# An antibody Fv against a bacterial PqqD family protein

The surface that the binder covered on its target, a bacterial PqqD family protein, was formed by a helix and the strands and loops beside it. Charged side chains lined the helix, and a patch of nonpolar ones lay where helix met strand.

Target sequence: MASGRSSTVPEHYVARNPQAAWRVYDGEAVILLAQDSTLNTLNSVGTLIWEVADGVTPVSGIVSRICEEFDVEPIDARRDAAAFIEKLCRRGLLTVSETPENGA

Starting design: VH: QVQLVQSGAEVKKPGASVKVSCKASGYTFTDYTINWVRQATGQGLEWMGWMDPEDGETGYAQKFQGRVTMTRNTSISTAYMELSSLRSEDTAVYYCARFIFPLREPDDAAFEVWGQGTTVTVSS VL: QSVLTQPPSVSAAPGQKVTISCSGSSSIMGSNYVYWYQQLPGTAPKLLIYSNSNRPSGIPDRFSGSKSGTSATLGITGLQTGDEADYYCGTYLYNETRRFVFGGGTKLTVL

Here is the predicted structure of the unmutated complex.
């Protein structure tokens, strides 16, 4: 039997920590987690990623939004988005899952 | 040629500290985190922590909290791991590694890479 | 005690197939991708499988990975004597303490 399905890249879904308080000022998000009182300020691309990170939009969709809003190549956008998402995950601000979240 | 090259073997007495270096080449050092992993003789791999060379942020495994410090010098693309208050149980090979992040599709430049290991022997 | 459980050893003859399991709690395995590493004697580990089932360039297709529920499996077909090594599963826990964890390792002996 042929194994024709192994080449499909799994989707990744990114969600904001629901305990984060945030507001956007002049296109840049300011984010606070109560448990560590750390203030995080995002640039415009990071703010777009943050705003779209609803637990049901795949990373491929986030990359598409970056390419629509900014004049960047998809491969560069994916690389930069992945690095940024990793940073925010390490700070407890974002989560990553292989399945979409209900109602996230 | 992405490489991580580590400093040479160390012999230490209990209570001392050791600092292992890990020099990166062939890629932009600040774009990827560096992880540290150790392995005692005949034992499994034990993750110690990560360090982000861009801003120096770290996260340590609970077991090493308070004894480990991970740093870098971006001007020479070098990461460091320092472990203090050494015990005989800290005798191990220490590795640095650039781990792959699951959201990135690997290409040859982004593939996970490990240093060659640094043997640290703590003997009384 | 590793939070990821692997059998301590497996063995098979050259040319045969072997599987190595890796299991953990639903909070660890349910939403986090699994990685597999080969460590040949005296060498640093090498990534074999990332994100449950993908092979890095240069890894032959006789190595495969899968994940179902709280269990992941590394499969090796066409065993060669050079496959004799320690094999580790691992996962990066983005949602809990932001750390990486390894399984306890499995020694593969090719008889």
């Amino acid at each position: 039997m042929a194994s024709g399905r192994s080449s499909t890249v799994p989707e990744h879904y990114v969600a904001r920590n629901p305990q984060a308080a945030w507001r956007v000022y002049d296109g840049e998000a300011v984010i606070l987690l109560a448990q560590d009182s750390t203030l995080n300020t995002l640039n415009s691309v990071g703010t777009l990623i943050w705003e779209v990170a609803d637990g049901v939009t795949p990373v491929s969709g986030i990359v598409s939004r970056i390419c629509e809003e900014f004049d960047v190549e998809p491969i560069d956008a994916r690389r930069d988005a992945a690095a940024f998402i990793e940073k925010l995950c390490r700070r407890g601000l974002l989560t990553v899952s292989e399945t979409p979240e209900n109602g996230a | 040629q992405v490489q991580l090259v580590q400093s040479g073997a160390e012999v230490k007495k209990p209570g001392a500290s050791v600092k292992v270096s890990c020099k990166a080449s062939g890629y932009t050092f600040t774009d990827y985190t560096i992880n540290w992993v150790r392995q005692a003789t005949g034992q499994g791999l034990e993750w110690m922590g990560w360090m982000d060379p861009e801003d120096g942020e770290t996260g340590y495994a609970q077991k090493f909290q308070g004894r480990v410090t991970m740093t870098r010098n971006t001007s020479i693309s070098t990461a460091y791991m320092e472990l203090s208050s050494l015990r005989s149980e800290d005798t191990a090979v220490y590795y640095c590694a650039r781990f792959i992040f699951p959201l990135r599709e690997p290409d040859d430049a982004a593939f996970e890479v490990w240093g060659q290991g640094t043997t640290v022997t703590v003997s009384s | 005690q590793s939070v990821l459980t692997q059998p301590p050893s497996v063995s098979a003859a050259p040319g045969q197939k072997v599987t190595i399991s890796c299991s953990g709690s639903s909070s660890i395995m349910g939403s986090n991708y699994v990685y597999w590493y080969q460590q040949l004697p005296g060498t640093a580990p090498k990534l074999l499988i990332y994100s449950n089932s993908n092979r890095p360039s240069g890894i032959p297709d006789r190595f495969s990975g899968s994940k179902s529920g709280t269990s992941a499996t590394l499969g090796i077909t066409g065993l060669q004597t050079g496959d004799e090594a320690d094999y580790y599963c691992g996962t990066y826990l983005y949602n809990e303490t932001r750390r990486f964890v390894f399984g306890g390792g499995t020694k593969l002996t090719v008889l």

Binder residues carry the prefix HC (heavy chain) or LC (light chain), and residues without a prefix belong to the target. Numbering runs sequentially along each chain and follows no antibody scheme. All structures and binding effects were computed, not measured, and may be mistaken.

In the starting model, acidic residues of CDR-H2 paired with K87, R90 and R91 at the end of the helix. CDR-H3 set HC L103 among H12, V59, A82, I85 and V96, while the light chain reached from P10 and E98 across to C89, R90 and R91.

## HC W50Y

Variant HC W50Y showed near parity with the starting design in predicted affinity. The CDR-H2 tryptophan had rested against R90, and the tyrosine did the same. Either aromatic face can support an arginine side chain, which suggests that the larger ring was dispensable here. The edit was not kept.

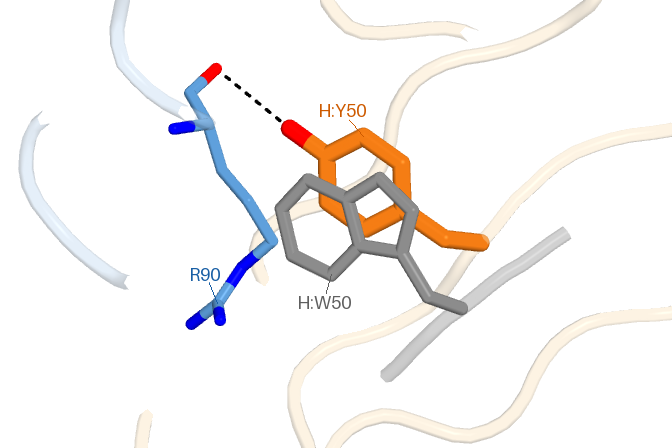
HC W50Y beside target R90, with the old side chain in gray, the new one in orange and the target residue in blue. Here and below, any dashes link polar atoms that lie close in one sampled model; the text counts only contacts that most of the models share.

## HC E54M/P102S

With HC E54M/P102S, the predicted affinity of the binder stayed about where it was. Methionine gave up the salt bridge from HC E54 to K87 and found no lasting partner. In CDR-H3, serine preserved the backbone hydrogen bond that proline had made to H12. That salt bridge may have been expendable, although opposing effects of the two edits could have cancelled. Neither was carried forward.

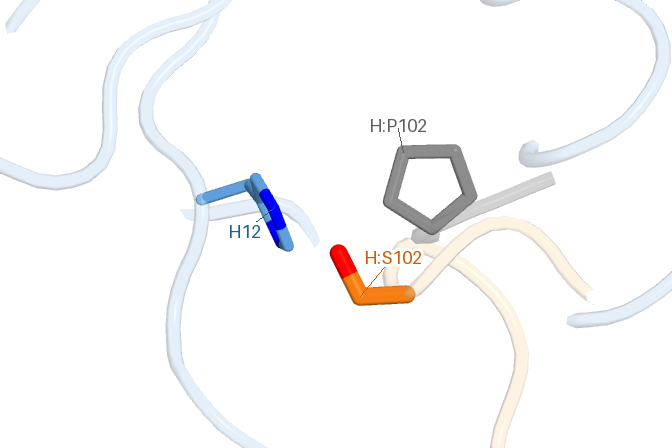
HC P102S beside target H12.

## HC R104Q

Grafting HC R104Q onto the best design so far, still the starting one, loosened its predicted grip on the target. This CDR-H3 arginine had held no persistent contact, and the variant could not be placed reliably on the target, so contacts did not explain the loss. The positive charge may have complemented nearby E86 or helped to shape the loop. Arginine was retained.

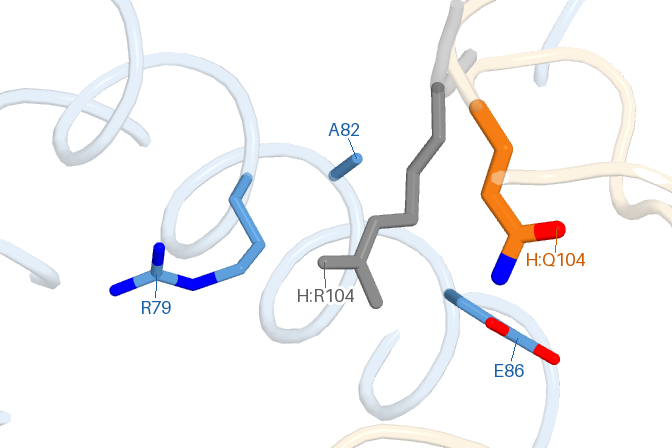
HC R104Q with target R79, A82 and E86.

## HC E105Y

The predicted affinity conferred by HC E105Y roughly equalled that of the best design so far. The CDR-H3 glutamate had only grazed V9 and R78, and tyrosine made no sustained contact. The binder shifted, gaining a salt bridge from HC D55 to K87 and losing the backbone hydrogen bond from HC P102 to H12. The ring apparently found no surface to cover, and the edit was dropped.

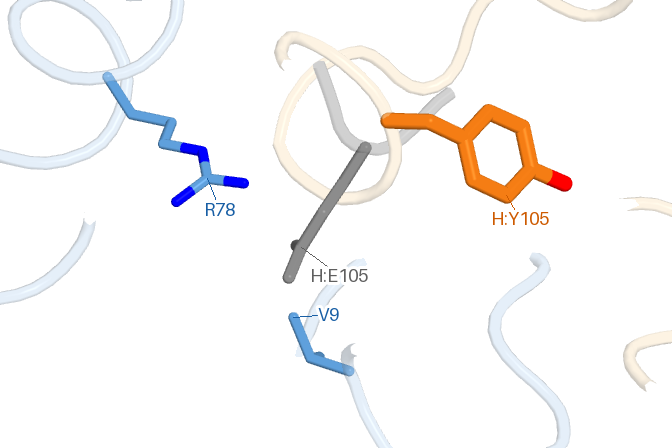
HC E105Y with target V9 and R78.

## HC L103Y

Variant HC L103Y brought a large loss of predicted affinity. Leucine had nestled among H12, V59, A82, I85 and V96, with a backbone hydrogen bond to R78. With tyrosine, no dependable model of the complex emerged. A site suited to a compact aliphatic group probably could not accommodate a long, rigid ring with a polar tip. Leucine stayed.

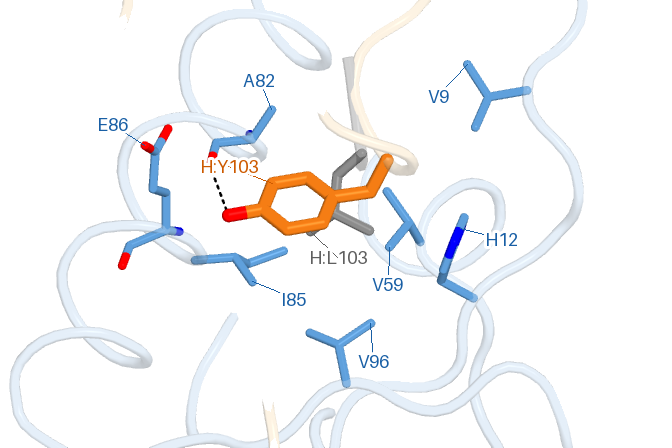
HC L103Y among target V9, H12, V59, A82, I85, E86 and V96.

## HC P102H

With HC P102H, the predicted affinity of the binder rose. Proline's backbone hydrogen bond to H12 gave way to faint contact between the histidine and H12 and V96. The binder also moved: LC Y33 left P10, met V96 and formed a hydrogen bond to the E98 backbone, while HC T33 eased away from R90 and HC L103 from A82.

Histidine's own contacts seemed too sparse to explain the gain, which may have come from this repositioning. Serine here, albeit alongside another edit, had brought no gain, so removing proline was probably not sufficient. This variant became the best design so far.

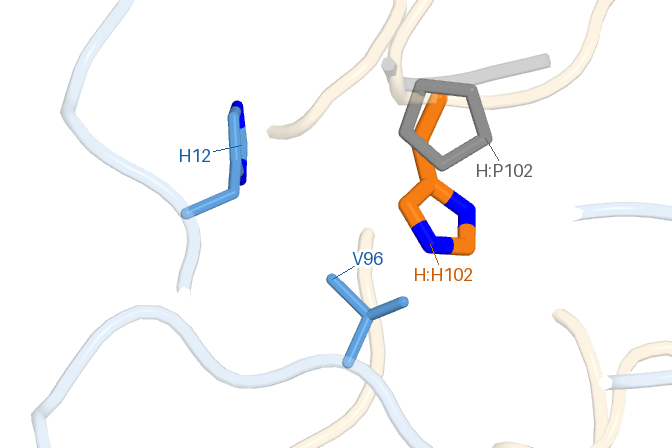
HC P102H with target H12 and V96.

## HC T33V / LC R98L

Grafting HC T33V / LC R98L onto the best design so far greatly improved its predicted grip. In CDR-H1, threonine had merely brushed E86 and R90, whereas valine lay against R90. In CDR-L3, arginine had contacted R90 and hydrogen-bonded to its backbone; leucine gave up that bond but covered both C89 and R90. As the binder resettled, HC E57 came against R91, HC L103 regained A82, and LC S31 formed a hydrogen bond with E98, backbone to backbone.

Nonpolar side chains plausibly suited the cysteine and the aliphatic stem of R90, and removing a positive charge beside this basic patch may also have helped. Neither edit was tested alone, so the credit belonged to the pair, and both were carried forward.

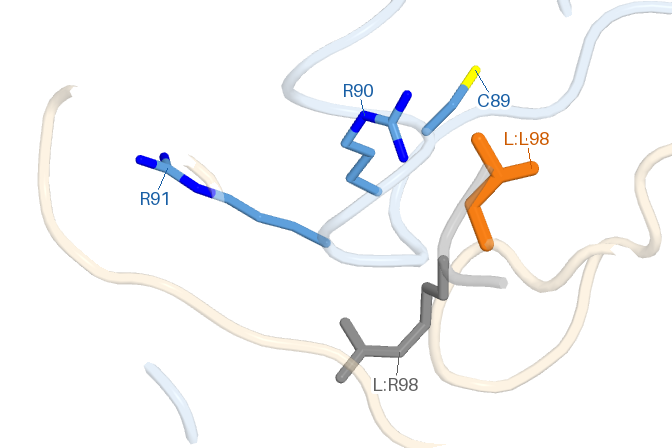
LC R98L with target C89, R90 and R91.

## LC Y94F

The predicted affinity conferred by LC Y94F trailed that of the best design so far. Both rings lay against C89, T95 and V96, so the contacts of this CDR-L3 residue did not account for the difference. Elsewhere, HC D52 gained a salt bridge to R90, and HC E57 no longer rested on R91. The hydroxyl may have helped to orient the ring or its loop. Tyrosine was kept.

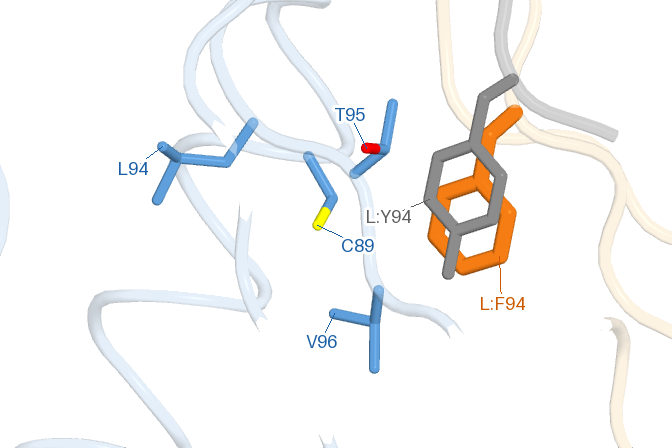
LC Y94F with target C89, L94, T95 and V96.

## LC N32L

Variant LC N32L suffered a large loss of predicted affinity. The CDR-L1 asparagine had only skimmed V96 and E98, and leucine skimmed E98 alone. Yet the binder shifted, losing the hydrogen bonds from LC S31 to the E98 backbone and from LC T97 to the R90 backbone. Asparagine often stabilizes loops through local hydrogen bonds, and it may have held its neighbours in position. The edit was rejected.

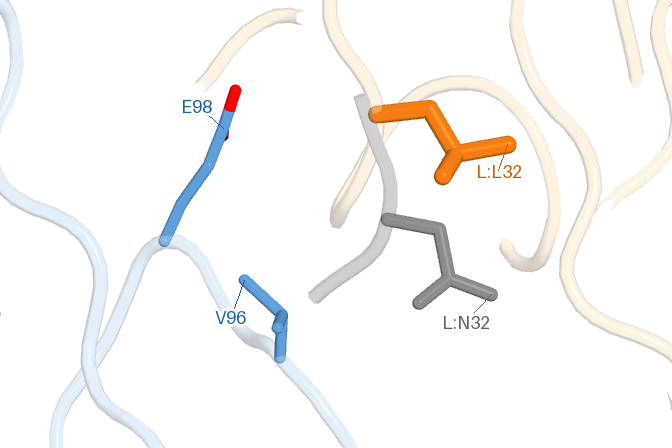
LC N32L with target V96 and E98.

## HC E57Y/L103M

With HC E57Y/L103M, the predicted affinity fell sharply. HC E57 had lain against R91 in a salt bridge, and HC L103 had filled the nonpolar patch. The variant's placement was too uncertain for new contacts to be assigned. Tyrosine lacks the charge for that bridge, and flexible methionine may have fitted less snugly than branched leucine. Either edit or both could have been responsible, and neither was kept.

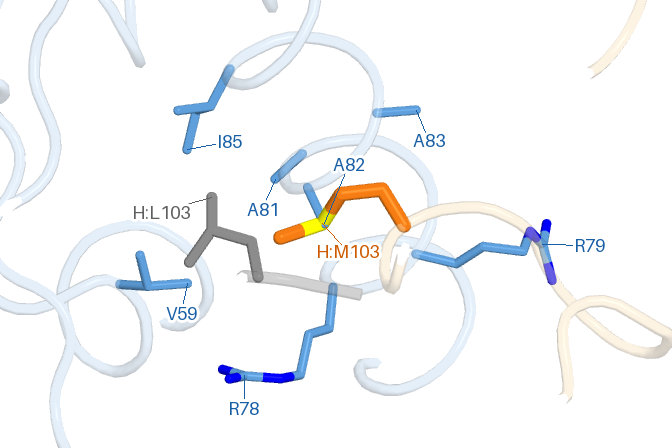
HC L103M, laid onto the earlier design's pose, with target residues including V59, R78, A82 and I85.

## HC P106D

Grafting HC P106D onto the best design so far improved its predicted grip. The CDR-H3 proline had lacked a regular partner, whereas aspartate lay against R78 and formed a salt bridge with it. HC E105 also gained a hydrogen bond to H12, and LC Y33 engaged V96 and the S97 backbone. The new charge pair was a likely source of the gain, perhaps aided by a freer loop. The edit was carried forward.

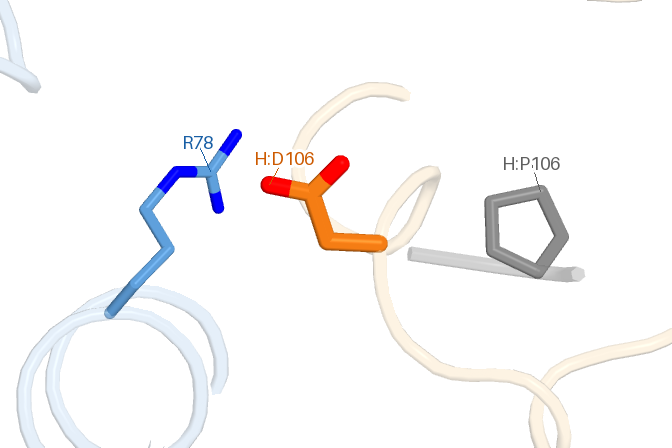
HC P106D with target R78, the old binder laid onto the new pose.

## HC E57D/F101Y

The predicted affinity conferred by HC E57D/F101Y about matched that of the best design so far. The shorter acid lost its salt bridge and scarcely reached R91. In CDR-H3, tyrosine kept phenylalanine's contact with E86 but not with C89, while HC H102 traded V96 for H12. Unless the edits offset each other, the lost contacts appeared to contribute little. Neither edit was adopted.

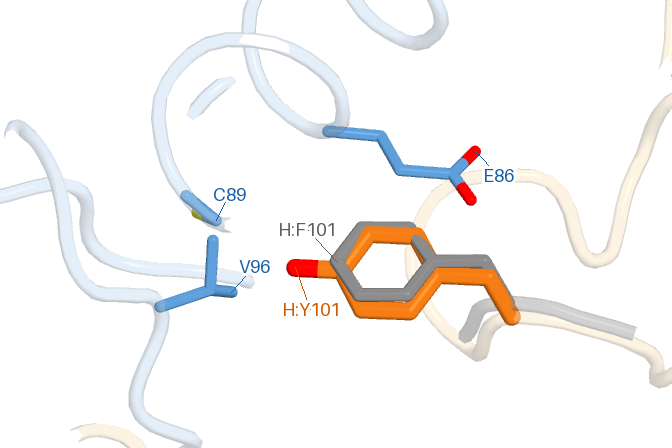
HC F101Y with target E86, C89 and V96.

## HC D106N / LC L98N

Variant HC D106N / LC L98N produced a large loss of predicted affinity. HC N106, similar to aspartate in shape but neutral, lost the salt bridge and kept only glancing contact with R78. LC N98 lost leucine's hold on C89 and R90, and neighbouring LC T97 lost its hydrogen bond to the R90 backbone. The result was consistent with a need for charge at one site and nonpolar bulk at the other, but did not apportion the loss. Both edits were discarded.

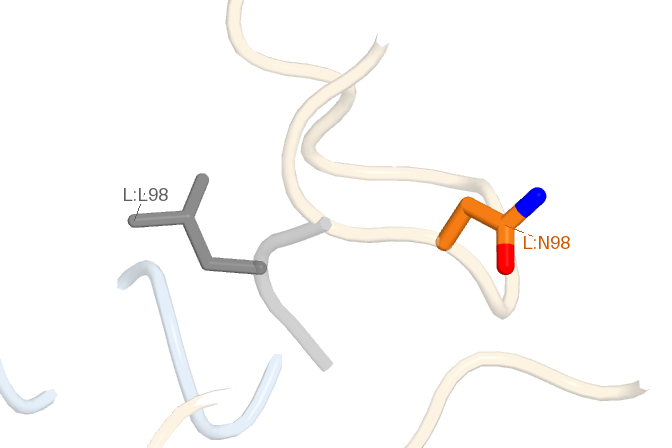
LC L98N, the old binder laid onto the new pose, with no target residue near enough to be drawn.

## LC T97G

With LC T97G, the predicted affinity remained about the same. Threonine's hydrogen bond to the R90 backbone disappeared, leaving glycine in marginal contact with C89, R90 and G92. The backbone of LC L98 gained a hydrogen bond with that of C89, which may have compensated. Threonine was retained.

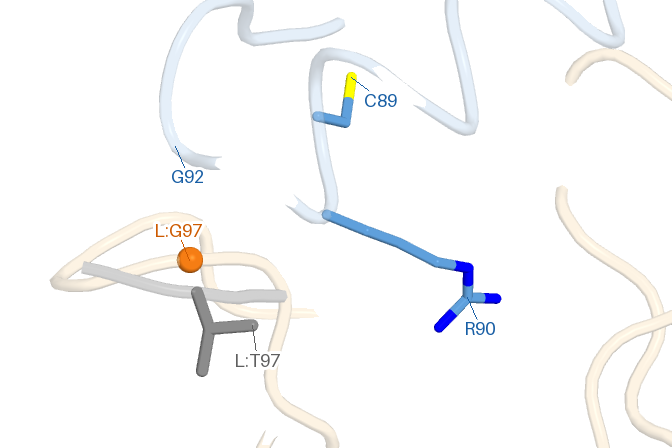
LC T97G with target C89, R90 and G92.

## HC D107P

Grafting HC D107P onto the best design so far left its predicted grip essentially unchanged. This CDR-H3 aspartate had just reached R79, and proline made no lasting contact. The salt bridge from HC D106 to R78 was also lost without evident cost, a hint that the bridge alone did not explain the benefit of HC P106D. The edit was not kept.

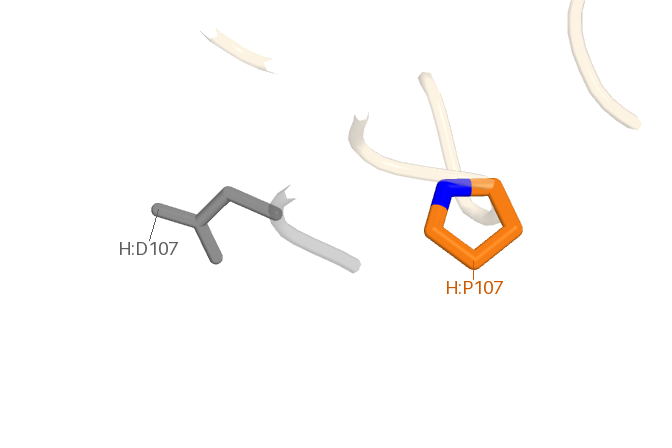
HC D107P, the old binder laid onto the new pose, with no target residue near enough to be drawn.

## HC T33V/P102H/P106D / LC R98L

The best design overall combined HC T33V/P102H/P106D with LC R98L. Its predicted affinity far exceeded that of the starting design, and its interface was modelled with confidence. In this complex HC R104 lay against A83 and formed a salt bridge with E86, offering a possible reason for the earlier cost of glutamine there.

Final design: VH: QVQLVQSGAEVKKPGASVKVSCKASGYTFTDYVINWVRQATGQGLEWMGWMDPEDGETGYAQKFQGRVTMTRNTSISTAYMELSSLRSEDTAVYYCARFIFHLREDDDAAFEVWGQGTTVTVSS VL: QSVLTQPPSVSAAPGQKVTISCSGSSSIMGSNYVYWYQQLPGTAPKLLIYSNSNRPSGIPDRFSGSKSGTSATLGITGLQTGDEADYYCGTYLYNETLRFVFGGGTKLTVL

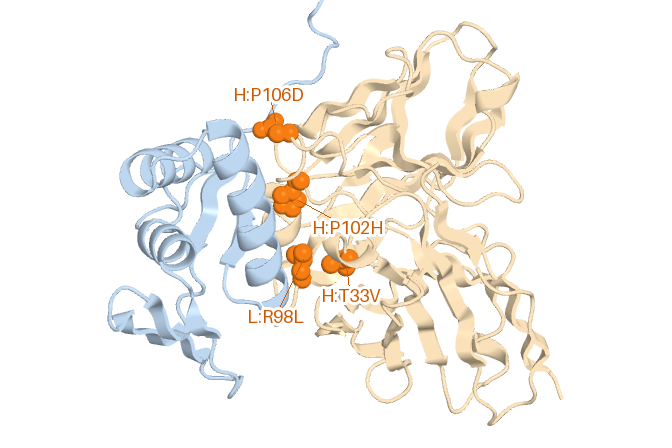
The whole final complex, with the target in pale blue, the binder in pale orange and the side chains that differ from the start as orange spheres.

## What the target wanted from a binder

The predictions favored nonpolar contacts bordered by complementary charges. Leucine at HC 103 occupied the patch formed by H12, V59, A82 and I85. Valine at HC 33 and leucine at LC 98, favored as a pair, covered R90 and C89, while HC 50 accepted tryptophan or tyrosine. Along the helix, the models preferred aspartate at HC 106 near R78 and arginine at HC 104 near E86. The CDR-H2 acids faced K87 and R91, although individual salt bridges there appeared dispensable.

On the strand side, the predictions favored histidine over proline at HC 102 and tyrosine over phenylalanine at LC 94. They also favored asparagine at LC 32, between LC S31 and LC Y33, which hydrogen-bonded to the target backbone.

The edits to avoid were tyrosine at HC 103, leucine at LC 32 and glutamine at HC 104, along with the pairs HC E57Y/L103M and HC D106N / LC L98N. Sparse contact with the target was no assurance that a residue could be replaced without a predicted cost.